User: The target is the addiction module toxin RelE from Alphaproteobacteria: MDKAPVHTVVATLAFQKRAKALGVSEAELNAIYDLYQSNPGFGKVEPRTGGLRKGRVAKAATGKSGGYRVFSFFADAANPVFLLWMIDKTDDDSLTGEQKNAFKAALAKLKKELRK

The starting nanobody is: QVQLQESGGGLVQAGGSLRLSCKASGIDGKIKWMTWYRQAPGKERELVALINSDGSTITVDSVKGRFTISRDNVQNTVYLEMNNLKPEDTAVYYCNAGLYGVRVMYWGQGTQVTVSS

A model of the two together, with the target as the first chain:
């Protein structure tokens, strides 16, 4: 077994502000960054979003049954993985239709920028 | 040169337990994270659990409450405690590690876990 490249993670301002609003600790946030550096395709593509991935992670070290949902976009290995949004499972069950439409529009713009 | 060696795999009955170990050797630097992945026959390799340098962990939903990752910083070893094992947990389990300031990550050879019904 050999080596593989570590991947570049870009956490958007929206993601960072959302994580802060949810009270995600610095340690938990660093673990999320490490996760995507090692596994940029983590999660499953949400239907009708243009490629938004939802990754499910358990909360660290608390013993609580709750978890986070991390929303990301990963076009291919030549591009960074983008962390776009986050929800706490105890507060929200899923993205709303309006949120999915907004992400679809944002991803279309991002994909256009990546081709430049 | 960094090398990762997994151990602790084997054959176990459904409902049973196993403890996997992964020892890192040849470390020239500080380990940033250690991770367990698994790959079942005919399936893509998937993340199971990650532990970073400050002890924070991530565990995927499919093994939540059943698997626990931990590390021993003195021995540079990561563990995966696997409880209430199910036939769908059958896979080759791989260790992965990344170091601070190093743009590559390392993989072990894998250890087979087989859970019989």
């Amino acid at each position: 077994m050999d080596k593989a490249p570590v991947h570049t993670v870009v956490a958007t301002l929206a993601f960072q502000k959302r994580a802060k609003a949810l009270g995600v600790s610095e340690a938990e946030l660093n673990a999320i960054y490490d996760l995507y550096q090692s596994n940029p395709g983590f999660g499953k593509v949400e239907p009708r979003t243009g490629g938004l991935r939802k990754g499910r992670v358990a909360k660290a070290a608390t013993g609580k049954s709750g978890g986070y949902r991390v929303f990301s976009f990963f076009a291919d290995a030549a591009n960074p993985v983008f962390l776009l949004w986050m929800i706490d499972k105890t507060d929200d069950d899923s993205l709303t239709g309006e949120q999915k439409n907004a992400f679809k529009a944002a991803l279309a713009k991002l994909k256009k920028e990546l081709r430049k | 040169q960094v090398q990762l060696q997994e151990s602790g795999g084997g054959l176990v009955q459904a409902g049973g337990s196993l403890r996997l170990s992964c020892k890192a050797s040849g470390i020239d630097g500080k380990i940033k994270w250690m991770t367990w992945y698994r790959q079942a026959p005919g399936k893509e390799r998937e993340l199971v659990a990650l532990i970073n340098s400050d002890g924070s962990t991530i565990t995927v939903d499919s093994v939540k409450g059943r698997f626990t990752i931990s590390r021993d910083n003195v021995q540079n070893t990561v563990y995966l405690e696997m409880n209430n094992l199910k036939p769908e947990d059958t896979a080759v389990y791989y260790c992965n590690a990344g170091l601070y300031g190093v743009r590559v990550m390392y993989w072990g050879q894998g250890t087979q876990v087989t859970v019989s019904s």

Where do they meet?

Reply: The binder's CDR1, CDR2 and nearby framework cover a target helix spanning Ala27 to Ser38 and reach the target strand around Ala58. CDR3 runs along the target's N-terminal segment. Numbering is sequential along each chain, not an antibody scheme. All structures and binding changes here are computed, not measured. Each trial mutates the best binder so far, called the reference.

User: Lys32→Thr with Ser56→Leu: keep or toss, binding-wise?

Reply: Either; predicted binding is about the same, so the reference stays. In CDR1, Thr32 gives up lysine's salt bridge to target Asp34 and hydrogen bond to Gln37. In CDR2, Leu56 loses serine's hydrogen bond to the target's Ala27 backbone but lies against Ala27, Glu28, Ala31 and Ala60. The added packing may offset the polar losses.

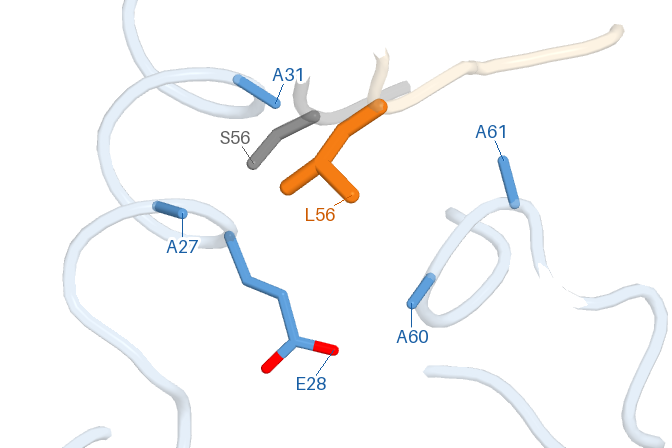
Ser56→Leu beside target Ala27, Glu28, Ala31 and Ala60, with the old side chain gray, the new one orange and target residues blue. The close-ups each come from a single predicted structure, whose polar contacts are dashed; the text counts only contacts that most of the models share.

User: If the reference acquires Leu50→His and Arg103→Leu, which way does binding move?

Reply: Probably nowhere, and neither is kept. The modelled pose changes, though. CDR2 position 50 leaves target Ala31, Asp34 and Leu35 for Val10, while CDR3 position 103 trades hydrogen bonds to target Val6 and Thr8 for contact with Lys116. This says little about what the original site tolerates.

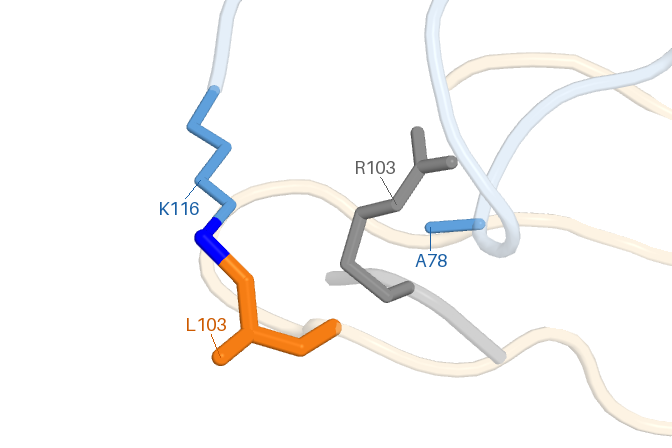
Arg103→Leu near target Ala78 and Lys116, with the old binder overlaid on the new pose.

User: Should I prioritize Ser56→Ala with Thr59→Glu?

Reply: Yes; predicted binding rises, and this becomes the reference. Ala56 still touches target Ala27 without serine's hydrogen bond, and Glu59 retains the backbone pairing with target Ala58. Elsewhere, binder Leu47 gains contact with target Phe42, and binder Asn52 hydrogen-bonds to target Asp34. CDR2 may be seating better, but neither mutation can be credited alone.

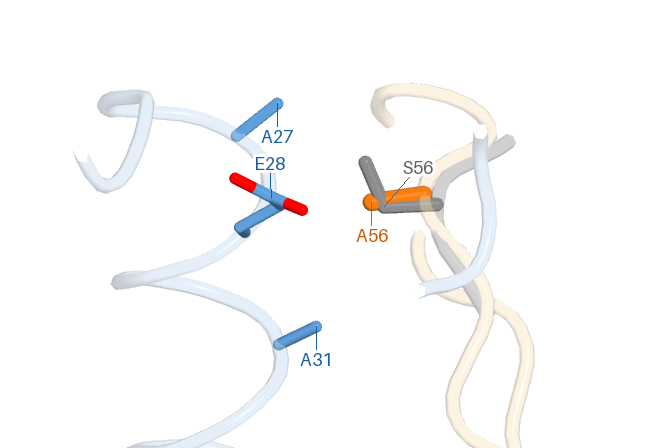
Ser56→Ala beside target Ala27, Glu28 and Ala31.

User: Trp33→Leu: keep or toss?

Reply: Toss; predicted binding worsens sharply, with no reliable pose. This CDR1 tryptophan touches target Val6, Asp34, Gln37 and Ser38, bridging the N-terminal segment and the helix. Leucine is probably too small to span both.

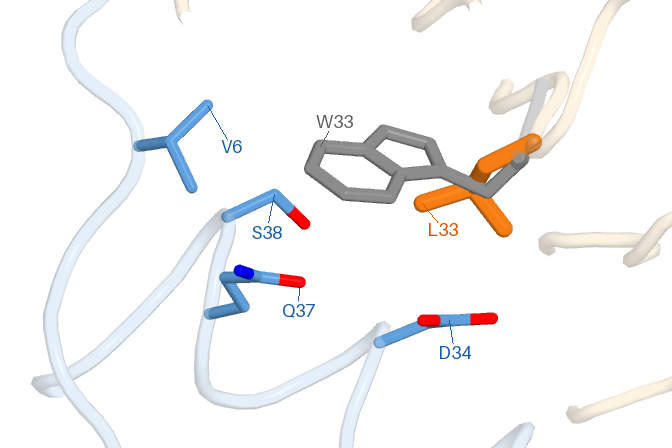
Trp33→Leu among target Val6, Asp34, Gln37 and Ser38.

User: Suppose the reference gains Asn52→Gly and Val102→Ile. Where does binding go?

Reply: Most likely far down, and the model cannot place the binder confidently. Asn52 rests on target Ala31 and hydrogen-bonds to Asp34, whereas CDR3's Val102 only grazes target Val6. Removing the asparagine side chain is the likelier cause, though it isn't isolated.

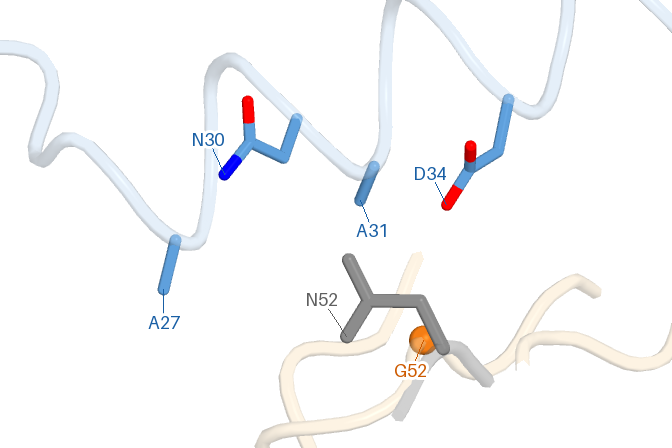
Asn52→Gly overlaid on the reference pose, near target Ala31 and Asp34.

User: Does Asn52→Gln with Asp54→Ile deserve priority?

Reply: No; predicted binding falls steeply, leaving the pose uncertain. Glutamine keeps the amide but may be too long for the bond to target Asp34. Isoleucine also removes a CDR2 charge that sits loosely by target Ala27 and Asn30. Either could be responsible.

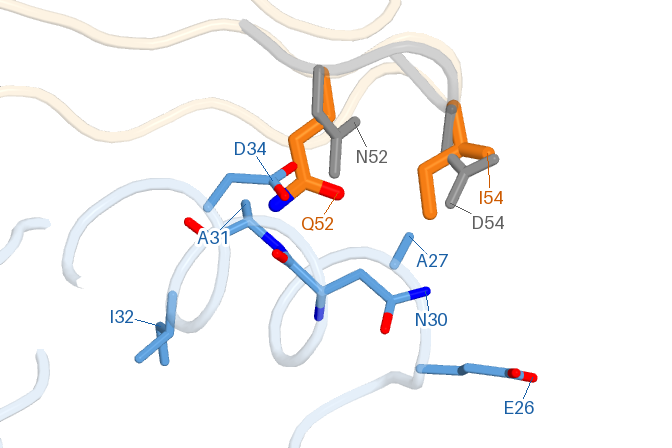
Asn52→Gln and Asp54→Ile overlaid on the reference pose, near target Ala27, Asn30, Ala31 and Asp34.

User: Keep or toss Lys32→Met with Trp33→Phe?

Reply: Toss; modelled binding is far worse, and no dependable pose emerges. Methionine cannot form the salt bridge to target Asp34, and phenylalanine offers less surface than tryptophan. Since the first trial tolerates losing Lys32, albeit alongside another mutation, suspicion falls mainly on position 33.

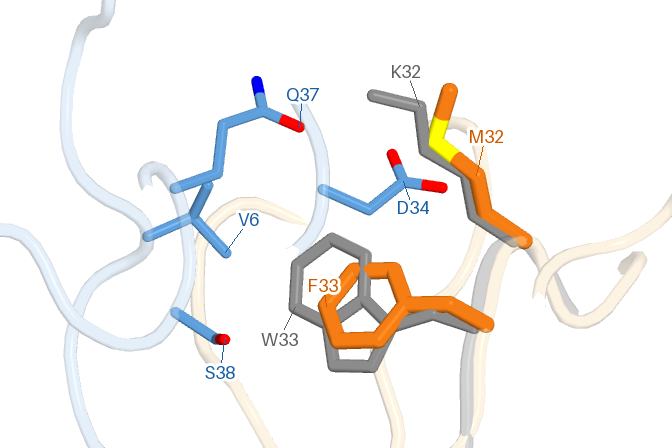
Lys32→Met and Trp33→Phe overlaid on the reference pose, near target Val6, Asp34, Gln37 and Ser38.

User: With Asp54→Glu and Thr57→Ile added, which direction does binding take?

Reply: Upward, the predictions say, making this the reference. Glu54 sits against target Ala27 and Asn30 and hydrogen-bonds to Asn30, where aspartate hardly reaches. Ile57 turns a glancing contact with target Ala60 into proper packing. Both plausibly help by closing gaps along CDR2, even though binder Asp61 loses a salt bridge to target Arg69.

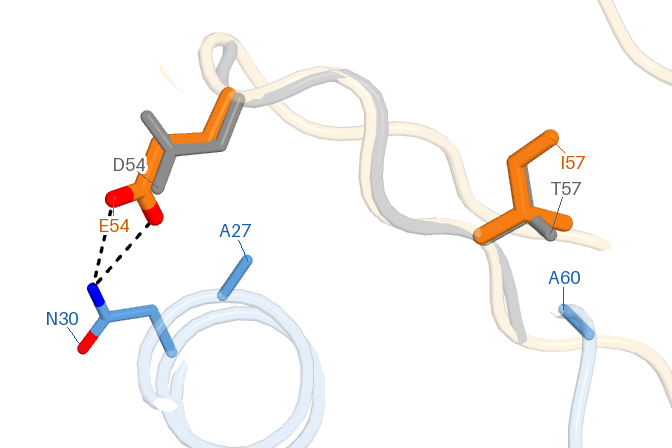
Asp54→Glu and Thr57→Ile beside target Ala27, Asn30 and Ala60.

User: Should I prioritize Met105→Leu?

Reply: No; predicted binding drops a long way. Like methionine, leucine at this CDR3 position pairs with the target's Ala4 backbone and touches Ala4, Val6 and Ser38. These contacts don't explain the loss; a branched side chain may simply fit less well than a flexible one.

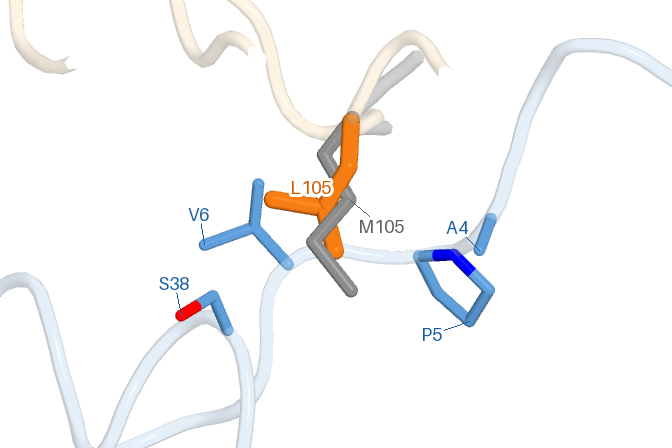
Met105→Leu among target Ala4, Pro5, Val6 and Ser38.

User: Leu50→Val: keep or toss?

Reply: Toss; predicted binding is much weaker, without a credible pose. Leu50 lies against target Ala31, Asp34 and Leu35 in the middle of the helix. Valine is hydrophobic too, but shorter, and probably leaves a gap in this arrangement.

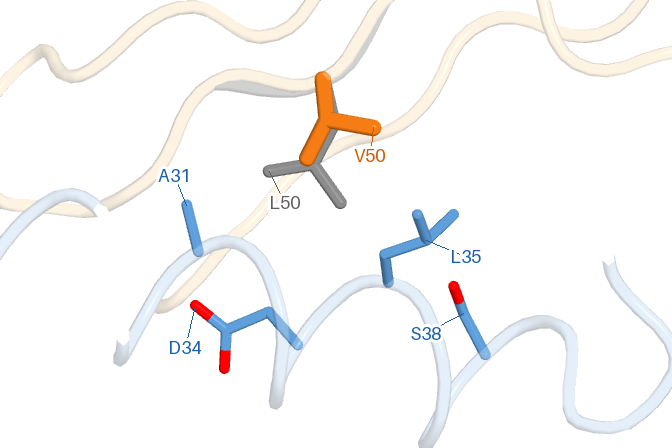
Leu50→Val overlaid on the reference pose, near target Ala31, Asp34, Leu35 and Ser38.

User: If the reference picks up Tyr106→Thr, how does binding shift?

Reply: Upward, most likely, and the mutation carries forward. Tyrosine touches target Lys3, whereas threonine touches Asp2. CDR3 shifts along the target, with binder Met105 now pairing with the backbone of target Asp2 instead of Ala4. Binder Val2 and Tyr37 gain hydrogen bonds to target Asp2 and Asn39, respectively, while contacts with target Gln37 and Ile32 go. Removing the bulky ring may allow this new alignment.

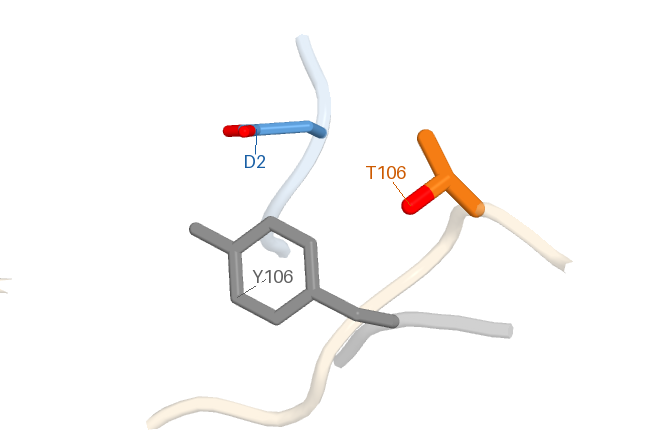
Tyr106→Thr beside target Asp2, with the old binder overlaid on the new pose.

User: Is Asn52→Arg with Thr106→Ile one to prioritize?

Reply: No; computed binding falls heavily, and the pose is unresolved. Arginine could in principle pair with target Asp34, but may be too long for asparagine's place. Isoleucine puts a larger, nonpolar group beside target Asp2. Their effects can't be separated.

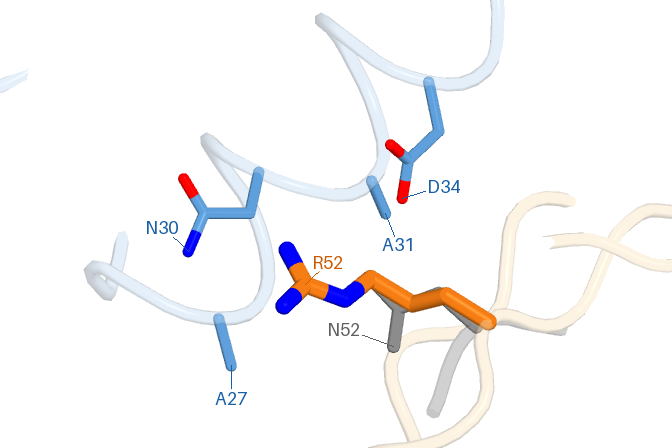
Asn52→Arg overlaid on the reference pose, near target Asn30, Ala31 and Asp34.

User: Keep or toss Met105→His?

Reply: Toss; predicted binding worsens greatly. Histidine preserves the backbone bond to target Asp2 and the contacts with Asp2, Lys3 and Ala4, so the cause is unclear. As with leucine, a less adaptable shape than methionine's could be the problem.

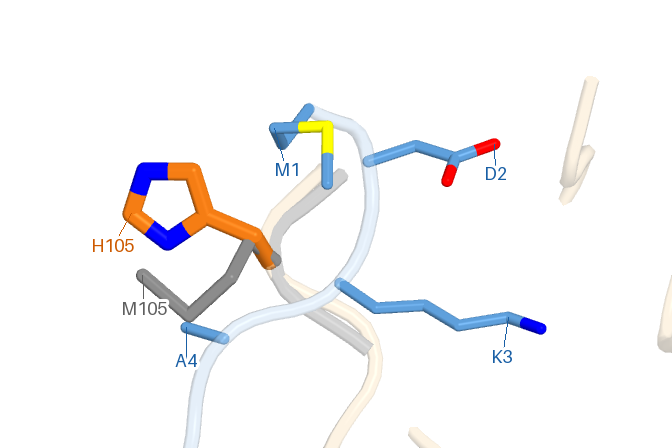
Met105→His beside target Met1, Asp2, Lys3 and Ala4.

User: Imagine adding Asn52→Tyr and Met105→Phe. Which way does binding go?

Reply: Steeply downward, most likely, with no trustworthy pose. One ring replaces the small amide bonded to target Asp34, and the other replaces the flexible chain along target Asp2 to Ala4. Either may crowd its site.

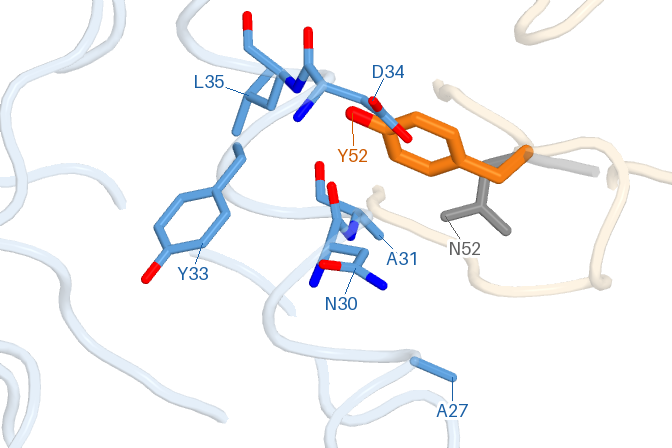
Asn52→Tyr overlaid on the reference pose, near target Ala31, Tyr33, Asp34 and Leu35.

User: Should Asp28→Glu with Leu99→Asn be a priority?

Reply: No; predicted binding is far lower. CDR1's Asp28 and CDR3's Leu99 only brush target Lys3 and Val6, respectively, and neither replacement holds a stable contact. Binder Glu54 also loses its packing against target Ala27 and Asn30. The effect may be indirect, through loop shape.

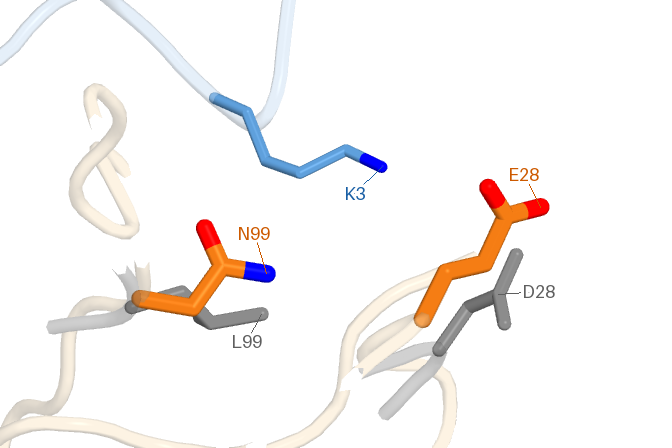
Asp28→Glu and Leu99→Asn, with target Lys3.

User: Glu54→Trp with Ile58→Thr: keep or toss?

Reply: Toss; modelled binding deteriorates badly, and the binder's placement is uncertain. Tryptophan replaces the carboxylate bonded to target Asn30, while threonine shrinks the CDR2 side chain bridging target Ala31 and Val57. Either loss could unseat the loop.

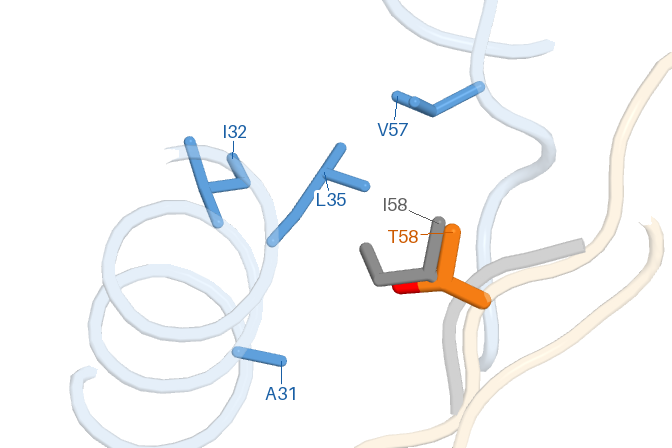
Ile58→Thr overlaid on the reference pose, near target Ala31, Ile32, Leu35 and Val57.

User: If the reference takes Asp28→Trp and Leu99→Ile, where does binding head?

Reply: Far downward by prediction, with no convincing pose. The original residues' faint contacts with target Lys3 and Val6 don't account for that. Again, one or both may support the binder's loops.

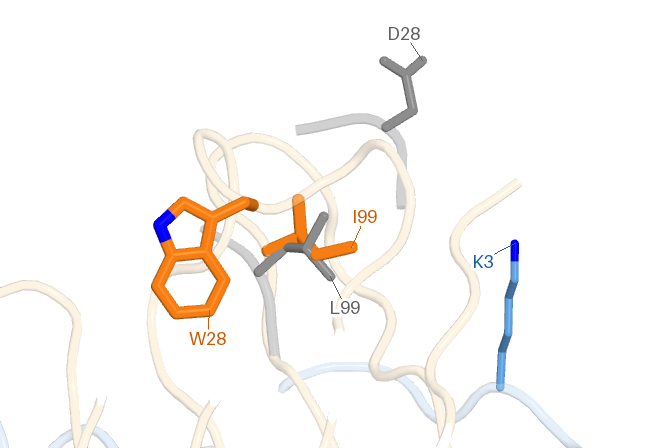
Asp28→Trp and Leu99→Ile, with target Lys3.

User: Which design comes out best overall?

Reply: The one carrying Asp54→Glu, Ser56→Ala, Thr57→Ile, Thr59→Glu and Tyr106→Thr. Its predicted binding is far better than the start's, and its modelled interface is confident: QVQLQESGGGLVQAGGSLRLSCKASGIDGKIKWMTWYRQAPGKERELVALINSEGAIIEVDSVKGRFTISRDNVQNTVYLEMNNLKPEDTAVYYCNAGLYGVRVMTWGQGTQVTVSS

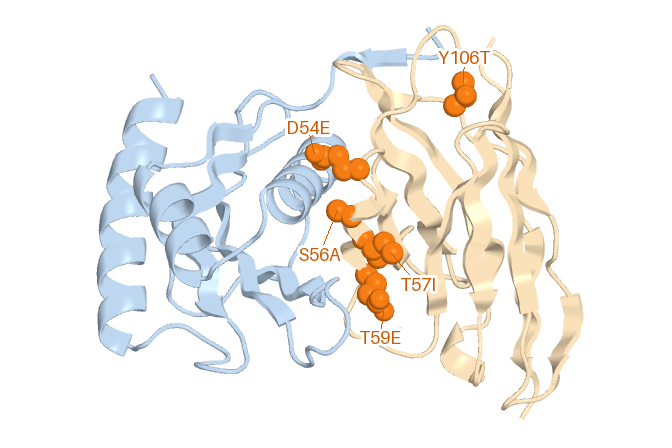
The final complex, with the target pale blue, the binder pale orange and side chains that differ from the start as orange spheres.

User: What does this target want from a binder?

Reply: The predictions favor a close fit along the target helix. Binder Trp33 supplies a broad ring over target Val6, Asp34 and Ser38, and Leu50 supplies hydrophobic reach to Leu35. Binder Asn52 offers a short amide to target Asp34; every variant replacing it fares badly, though each carries a second mutation.

Further along, the favored binder has Glu54 reaching target Asn30, hydrophobic Ile57 and Ile58, and the Ala56 and Glu59 pair, with position 59 bonding to the target's Ala58 backbone. At the target's N-terminus, CDR3 pairs backbone to backbone and does best with flexible Met105 and small Thr106.

The predictions argue against shrinking binder positions 33 or 50, putting branched or ring side chains at 105, and assuming that Asp28 and Leu99 are free to change because they scarcely touch the target.